The surface this binder covers lies on a bacterial acylphosphatase, where a helix runs beside the edge of a beta sheet. The binder is a nanobody, numbered sequentially along its chain rather than by an antibody scheme. However plausible they seem, the structures and binding effects here are computed, not measured.

Target sequence: MKAFKGTVRGRVQGVGFRYSTRDVAIRLGLHGWVRNTPDGAVSVFAQGEEVAIDRFLEYLQEGPRVARVDAVMVDVVDIDLTLDRFEIR

Starting binder: QVQLQESGGGLVQAGGSLRLSCAASERISSFSAMGWFRQGPGKEREFAAAIHSPAVLFYYADSVKGRFTISRDNDKNTVYLQMNSLKPDDTAVYYCAATTYPPGLSSLAAPNFQYWGQGTQVTVSS

Backbone model:
């Protein structure tokens, strides 16, 4: 079981990024959250099985069709046992 | 034959900076990831930072976040590690590594990197 905290930069707000991210995370069985930041990025925390996490990172590099992802900063972190779903925040 | 050659190591005082370079013998865009590992005295080799291709996906170990910056220059076939605010605990041999395996958290472990440089010593004195 792996966890990461990511920061997604680019044209990523106002393009359905958070909703698309939650949908992908649910299909992959991941728990965590996604939110917009005041400086225009999307912040995400995800935890789950290694294969699912790797597939989720592949998704984050592209995002939904109308988004343009310029960079994804990934911090490898410990799992958070308090999380039991994937939420938009 | 893929060859990786590190440079830029040396002795620096705590709080100082160094920039490591890793020159590749092939186009760095052909790798899914390139990165840096380090091995301190009496310690196991550990992940420090990596960058993935074709998207710009940056990974950092928690111990170096905010102090180290990985970057690449495709025209020079070179990956860099800018190390700022160096601490004695950063003393290690730093290894450049590359892989064609798919990017992801599972690919950050040393066994998943196919190509390695010889290493460059970084020594941080107090």
């Amino acid at each position: 079981m792996k966890a990461f905290k990511g920061t997604v930069r680019g044209r990523v707000q106002g393009v359905g990024f958070r909703y698309s991210t939650r949908d992908v995370a649910i299909r992959l069985g991941l728990h965590g959250w996604v939110r917009n930041t005041p400086d225009g990025a999307v912040s995400v925390f995800a935890q789950g099985e290694e294969v699912a996490i790797d597939r989720f990172l592949e998704y984050l590099q592209e995002g939904p069709r109308v988004a343009r992802v310029d960079a994804v900063m990934v911090d490898v972190v410990d799992i958070d046992l308090t999380l039991d779903r994937f939420e938009i925040r | 034959q893929v060859q990786l050659q590190e440079s830029g190591g040396g002795l620096v005082q705590a709080g100082g900076s160094l920039r490591l370079s890793c020159a590749a013998s092939e186009r760095i865009s052909s790798f899914s990831a390139m990165g840096w590992f380090r091995q301190g005295p009496g310690k196991e080799r550990e992940f420090a930072a990596a960058i993935h291709s074709p998207a710009v996906l940056f990974y950092y170990a928690d111990s170096v976040k905010g102090r180290f910056t990985i970057s690449r220059d495709n025209d020079k076939n070179t990956v860099y590690l800018q190390m700022n605010s160096l601490k004695p605990d950063d003393t290690a041999v730093y290894y450049c590594a590359a892989t064609t395996y798919p990017p992801g958290l599972s690919s950050l472990a040393a066994p998943n990197f196919q190509y390695w440089g010889q290493g460059t010593q970084v020594t941080v004195s107090s």

How would you describe the impact of Y to F at position 59 on binding? Strongly positive, the prediction says. The starting design has no dependable pose, whereas F59, in CDR2, rests against target L57 and V74. Removing the hydroxyl probably suits this greasy patch. The candidate becomes the running best.

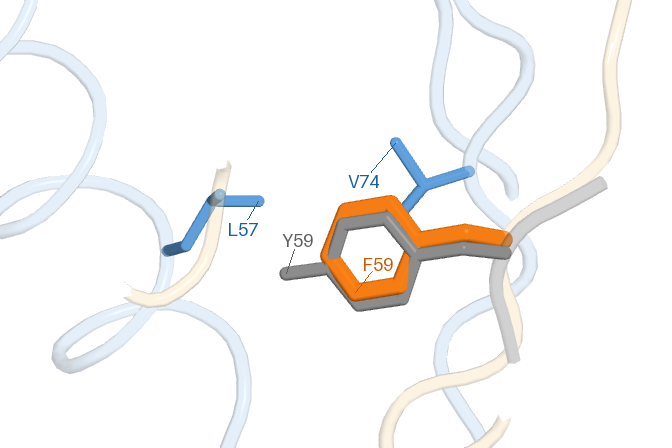
Y to F at binder position 59 beside target L57 and V74, with the old side chain gray, the new one orange and target residues blue. Throughout, dashed lines are the polar contacts of just the one model drawn; the text counts only contacts that most of the models share.

Should F to I at position 59, with A to R at 109, bind worse than the running best? No, it should bind better. I59 keeps target V74 but loses target L57, and CDR3 position 109 makes no lasting contact before or after. Binder D62 also comes near the like-charged target D78. These contacts don't explain the gain, but both edits carry forward.

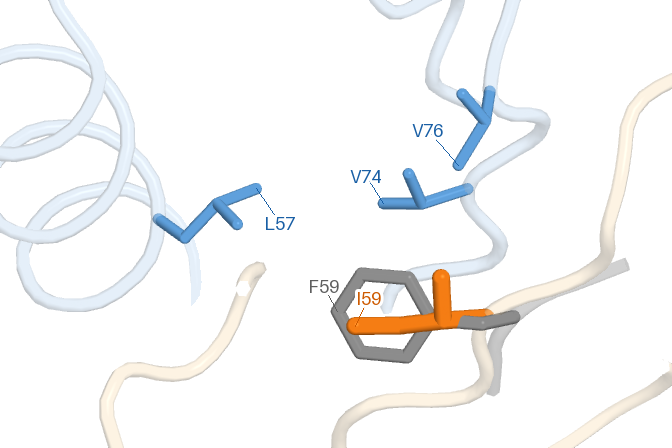
F to I at position 59, with target L57, V74 and V76.

Does S to K at position 107 impair binding? Yes, predicted binding is impaired. This CDR3 serine grazes target K2 and E50, while the lysine only brushes target D54. Binder S106 loses its backbone hydrogen bond to target K2, and binder L105 trades target E58 for F4, I53 and V76. A positive charge near target K2 may be unwelcome. The edit is dropped.

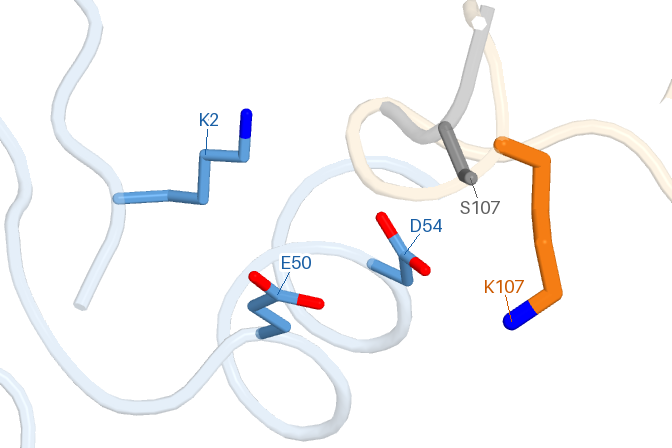
S to K at position 107, with target K2, E50 and D54.

Do V to M at position 56, I to Y at 59 and S to Y at 106 reduce binding? Yes, predicted binding falls sharply, and no reliable pose remains. In the running best, binder V56 lies against target Q61 and A71, and binder S106 hydrogen-bonds to target K2 and D54. Tyrosine may be too bulky at 106, but the candidate also restores the starting design's Y59, so the cause is uncertain.

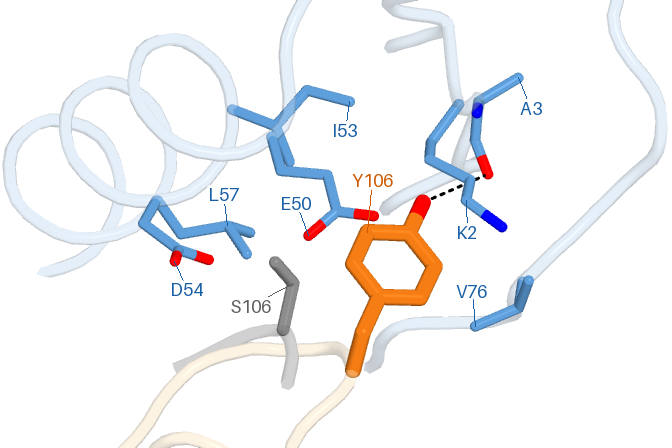
S to Y at position 106, with target K2, E50 and D54.

What is the impact of V to L at position 56, L to A at 57 and L to S at 105? Very negative, most likely, with no settled pose. Binder L57 normally touches target L57, Q61, V72 and V74, while binder L105 leans on target L57 and E58. Shrinking both leucines plausibly removes too much nonpolar contact.

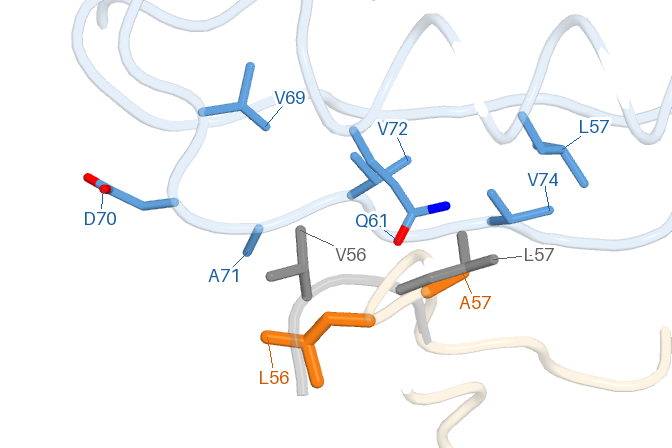
V to L at 56 and L to A at 57, laid onto the earlier pose near target L57, Q61 and V72.

Should V to L at position 56, with L to F at 57, bind worse than the running best? Yes, it should be much worse, and its placement becomes uncertain. Both CDR2 residues stay hydrophobic but grow. The space between the target's helix and strand may be selective about shape, though either edit could be responsible.

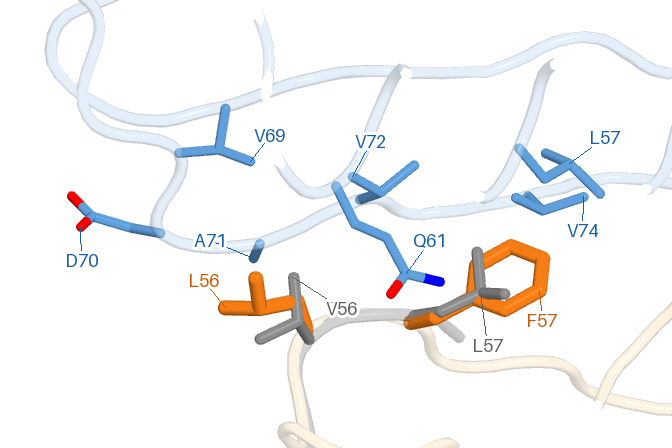
L to F at 57 and V to L at 56, with target Q61, A71 and V72.

Do F to M at position 58, L to P at 105 and S to E at 106 impair binding? Yes, severely in the prediction, which finds no clear pose. Binder F58 pairs its backbone with target V72 and V74 and rests on M73. Binder L105 and S106 both hydrogen-bond to target D54. Proline lacks a backbone NH to donate, and glutamate could repel that aspartate.

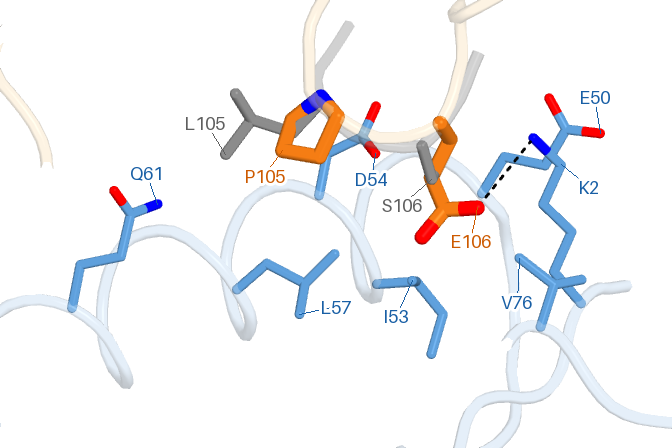
S to E at 106 and L to P at 105, with target K2, D54 and L57.

Does L to G at position 105 reduce binding? Yes, it is predicted to reduce it greatly, and this single edit is enough to unsettle the pose. Glycine could still offer the backbone hydrogen bond to target D54, but has no side chain to lay against target L57 and E58. Lost packing and a floppier CDR3 are both plausible causes.

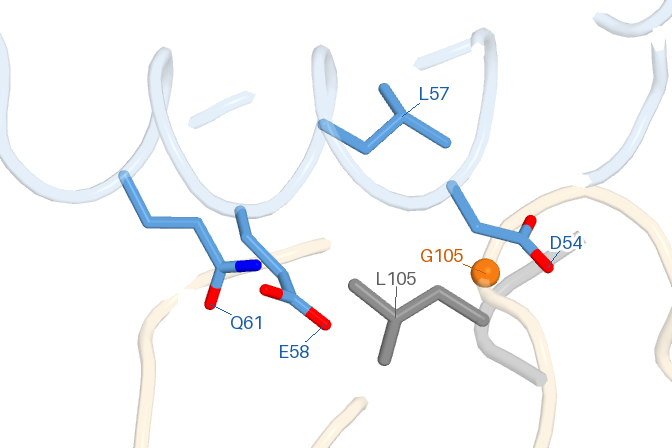
L to G at position 105, with target D54, L57 and E58.

How do V to A at position 56, L to E at 57 and L to R at 105 affect binding? Very badly, most likely, with no trustworthy pose. Alanine offers less surface to target Q61 and A71, and charges replace both leucines that touch target L57. Burying those charges is probably costly.

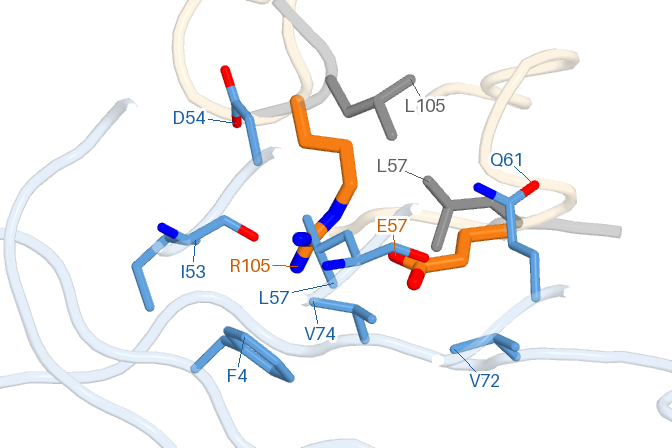
L to R at 105 and L to E at 57, laid onto the earlier pose near target D54, L57 and V72.

Should H to N at position 52, V to K at 56 and P to L at 103 bind worse than the running best? No, this candidate should bind far better. In CDR2, N52 hydrogen-bonds to target Q61, where histidine made no steady contact. K56 keeps the backbone pairing with target V72 and replaces valine's packing with hydrogen bonds to the backbone of target Q61 and V69. Position 103, in CDR3, has no stable contact either way.

Meanwhile, binder L105 moves from target L57 and E58 to F4 and I53, and binder S106 loses its bond to target K2. Similar shifts accompanied the lysine at 107, so the new CDR2 hydrogen bonds are the likelier explanation, though no edit is isolated. All three join the running best.

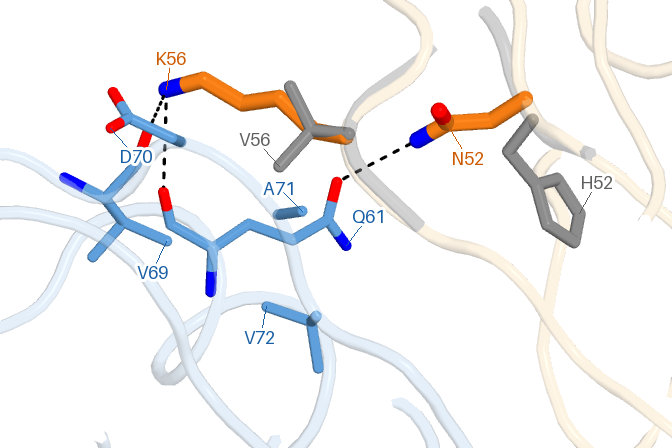
V to K at 56 and H to N at 52, with target Q61, V69 and V72.

Do I to L at position 59, L to H at 105 and S to I at 106 impair binding? Yes, modelled binding is badly impaired. L59 still touches target V74, but H105 loses the packing on target F4 and I53, and I106 loses serine's hydrogen bonds to target D54. Binder Y60 gains target M73, while binder K56 and D62 lose bonds to target V69 and V76, respectively. A weakened CDR3 grip seems the likeliest cause.

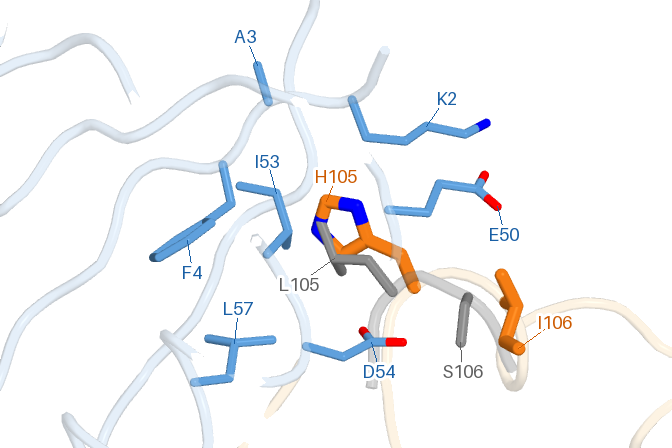
L to H at 105 and S to I at 106, with target F4, I53 and D54.

Do L to A at position 57, L to R at 105 and L to F at 108 reduce binding? Yes, steeply in the prediction, leaving no definite pose. Binder L108 only skims target V76. The other leucines probably matter more, since alanine offers little to target Q61 and V72, and arginine is a poor match for target F4 and I53.

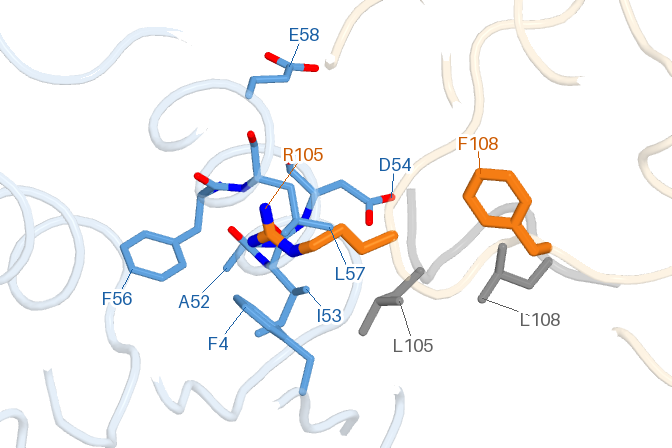
L to R at 105 and L to F at 108, laid onto the earlier pose near target F4 and I53.

How would you describe the impact of L to Q at position 57 with S to T at 106? Strongly negative, most likely, and the pose is lost. Glutamine brings a polar group toward target V72. Threonine keeps a hydroxyl, but its extra methyl may disturb the bonding to target D54. Either could account for the result.

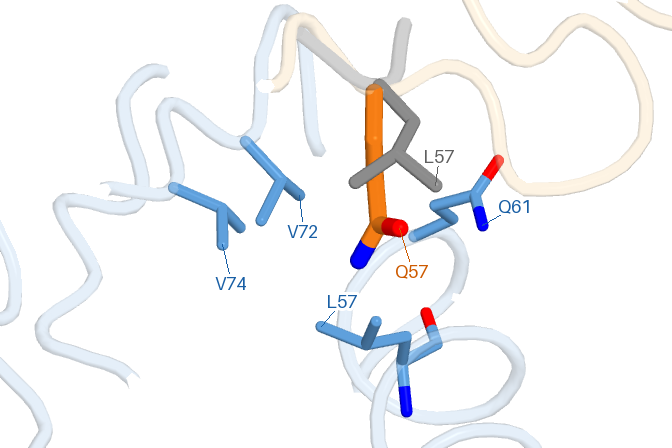
L to Q at position 57, laid onto the earlier pose near target Q61 and V72.

Should L to P at position 57, F to R at 58 and G to K at 104 bind worse than the running best? Yes, it is expected to be far worse, with no convincing pose. Proline could distort the CDR2 stretch that pairs with target V72 and V74, and arginine removes the ring resting on target A71 and M73. Binder G104 just grazes target D54 and L57, where lysine may not fit.

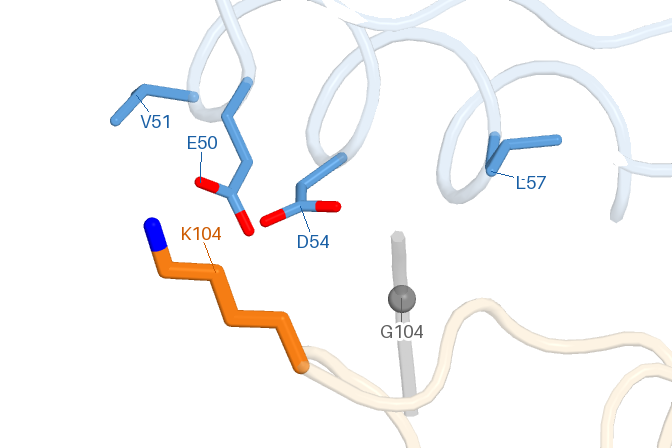
G to K at position 104, with target D54 and L57.

Does F to Y at position 58 impair binding? No, predicted binding stays about the same. Tyrosine loses contact with target A71 but keeps M73 and the backbone bonds to V72 and V74. The hydroxyl appears tolerated without adding anything, so the running best keeps F58.

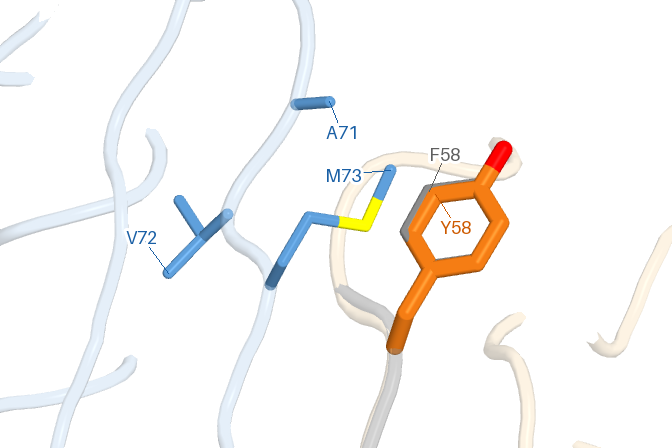
F to Y at position 58, with target A71, V72 and M73.

Do F to L at position 58, G to S at 104 and L to D at 105 reduce binding? Yes, computed binding drops a long way. S104 now rests against target D54, and D105 forms a salt bridge with target K2 while keeping I53 but losing F4. L58 retains its backbone bonds but loses target A71 and M73, and binder K56 loses its bonds to target Q61 and V69. The salt bridge apparently cannot repay these losses.

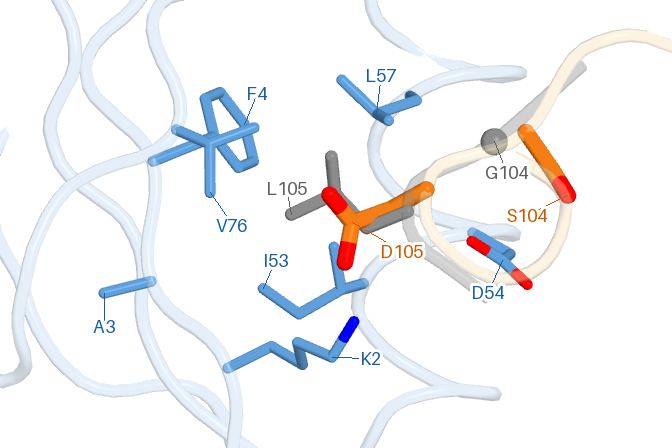
L to D at 105 and G to S at 104, with target K2, F4 and D54.

Which design is best overall? The candidate that introduced N52, K56 and L103, on top of I59 and R109. It is predicted to bind far better than the start, with a confidently modelled interface.

Final binder: QVQLQESGGGLVQAGGSLRLSCAASERISSFSAMGWFRQGPGKEREFAAAINSPAKLFIYADSVKGRFTISRDNDKNTVYLQMNSLKPDDTAVYYCAATTYPLGLSSLRAPNFQYWGQGTQVTVSS

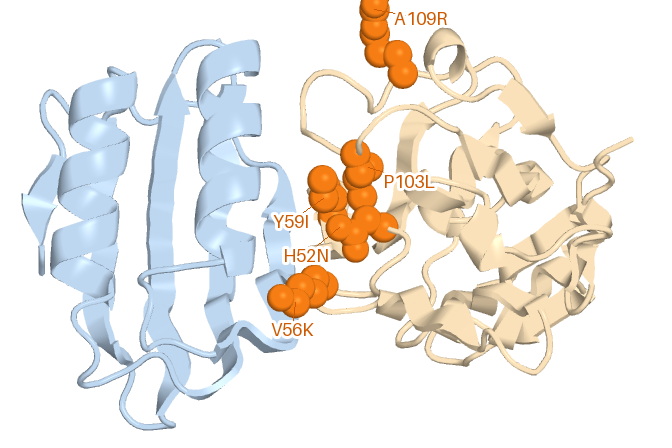
The final complex, with the target pale blue, the binder pale orange and side chains that differ from the start as orange spheres.

What does this target want from a binder? The predictions favor a backbone that pairs with its strand, with binder K56, F58, Y60 and D62 bonding along target V72, V74 and V76. They favor nonpolar side chains over that strand: leucine at 57, an aromatic ring at 58, and isoleucine or phenylalanine rather than tyrosine at 59. Nearby, they favor hydrogen-bond donors, with N52 and K56 reaching target Q61 and K56 also reaching V69.

In CDR3, they favor leucine at 105 against target F4 and I53, and a small serine at 106 for target D54. They disfavor glycine at 105 and lysine at 107. Every candidate that replaces binder L57, L105 or S106 is predicted to be far worse, so charge, proline or a change of size there looks risky, although most of that evidence comes from combined edits.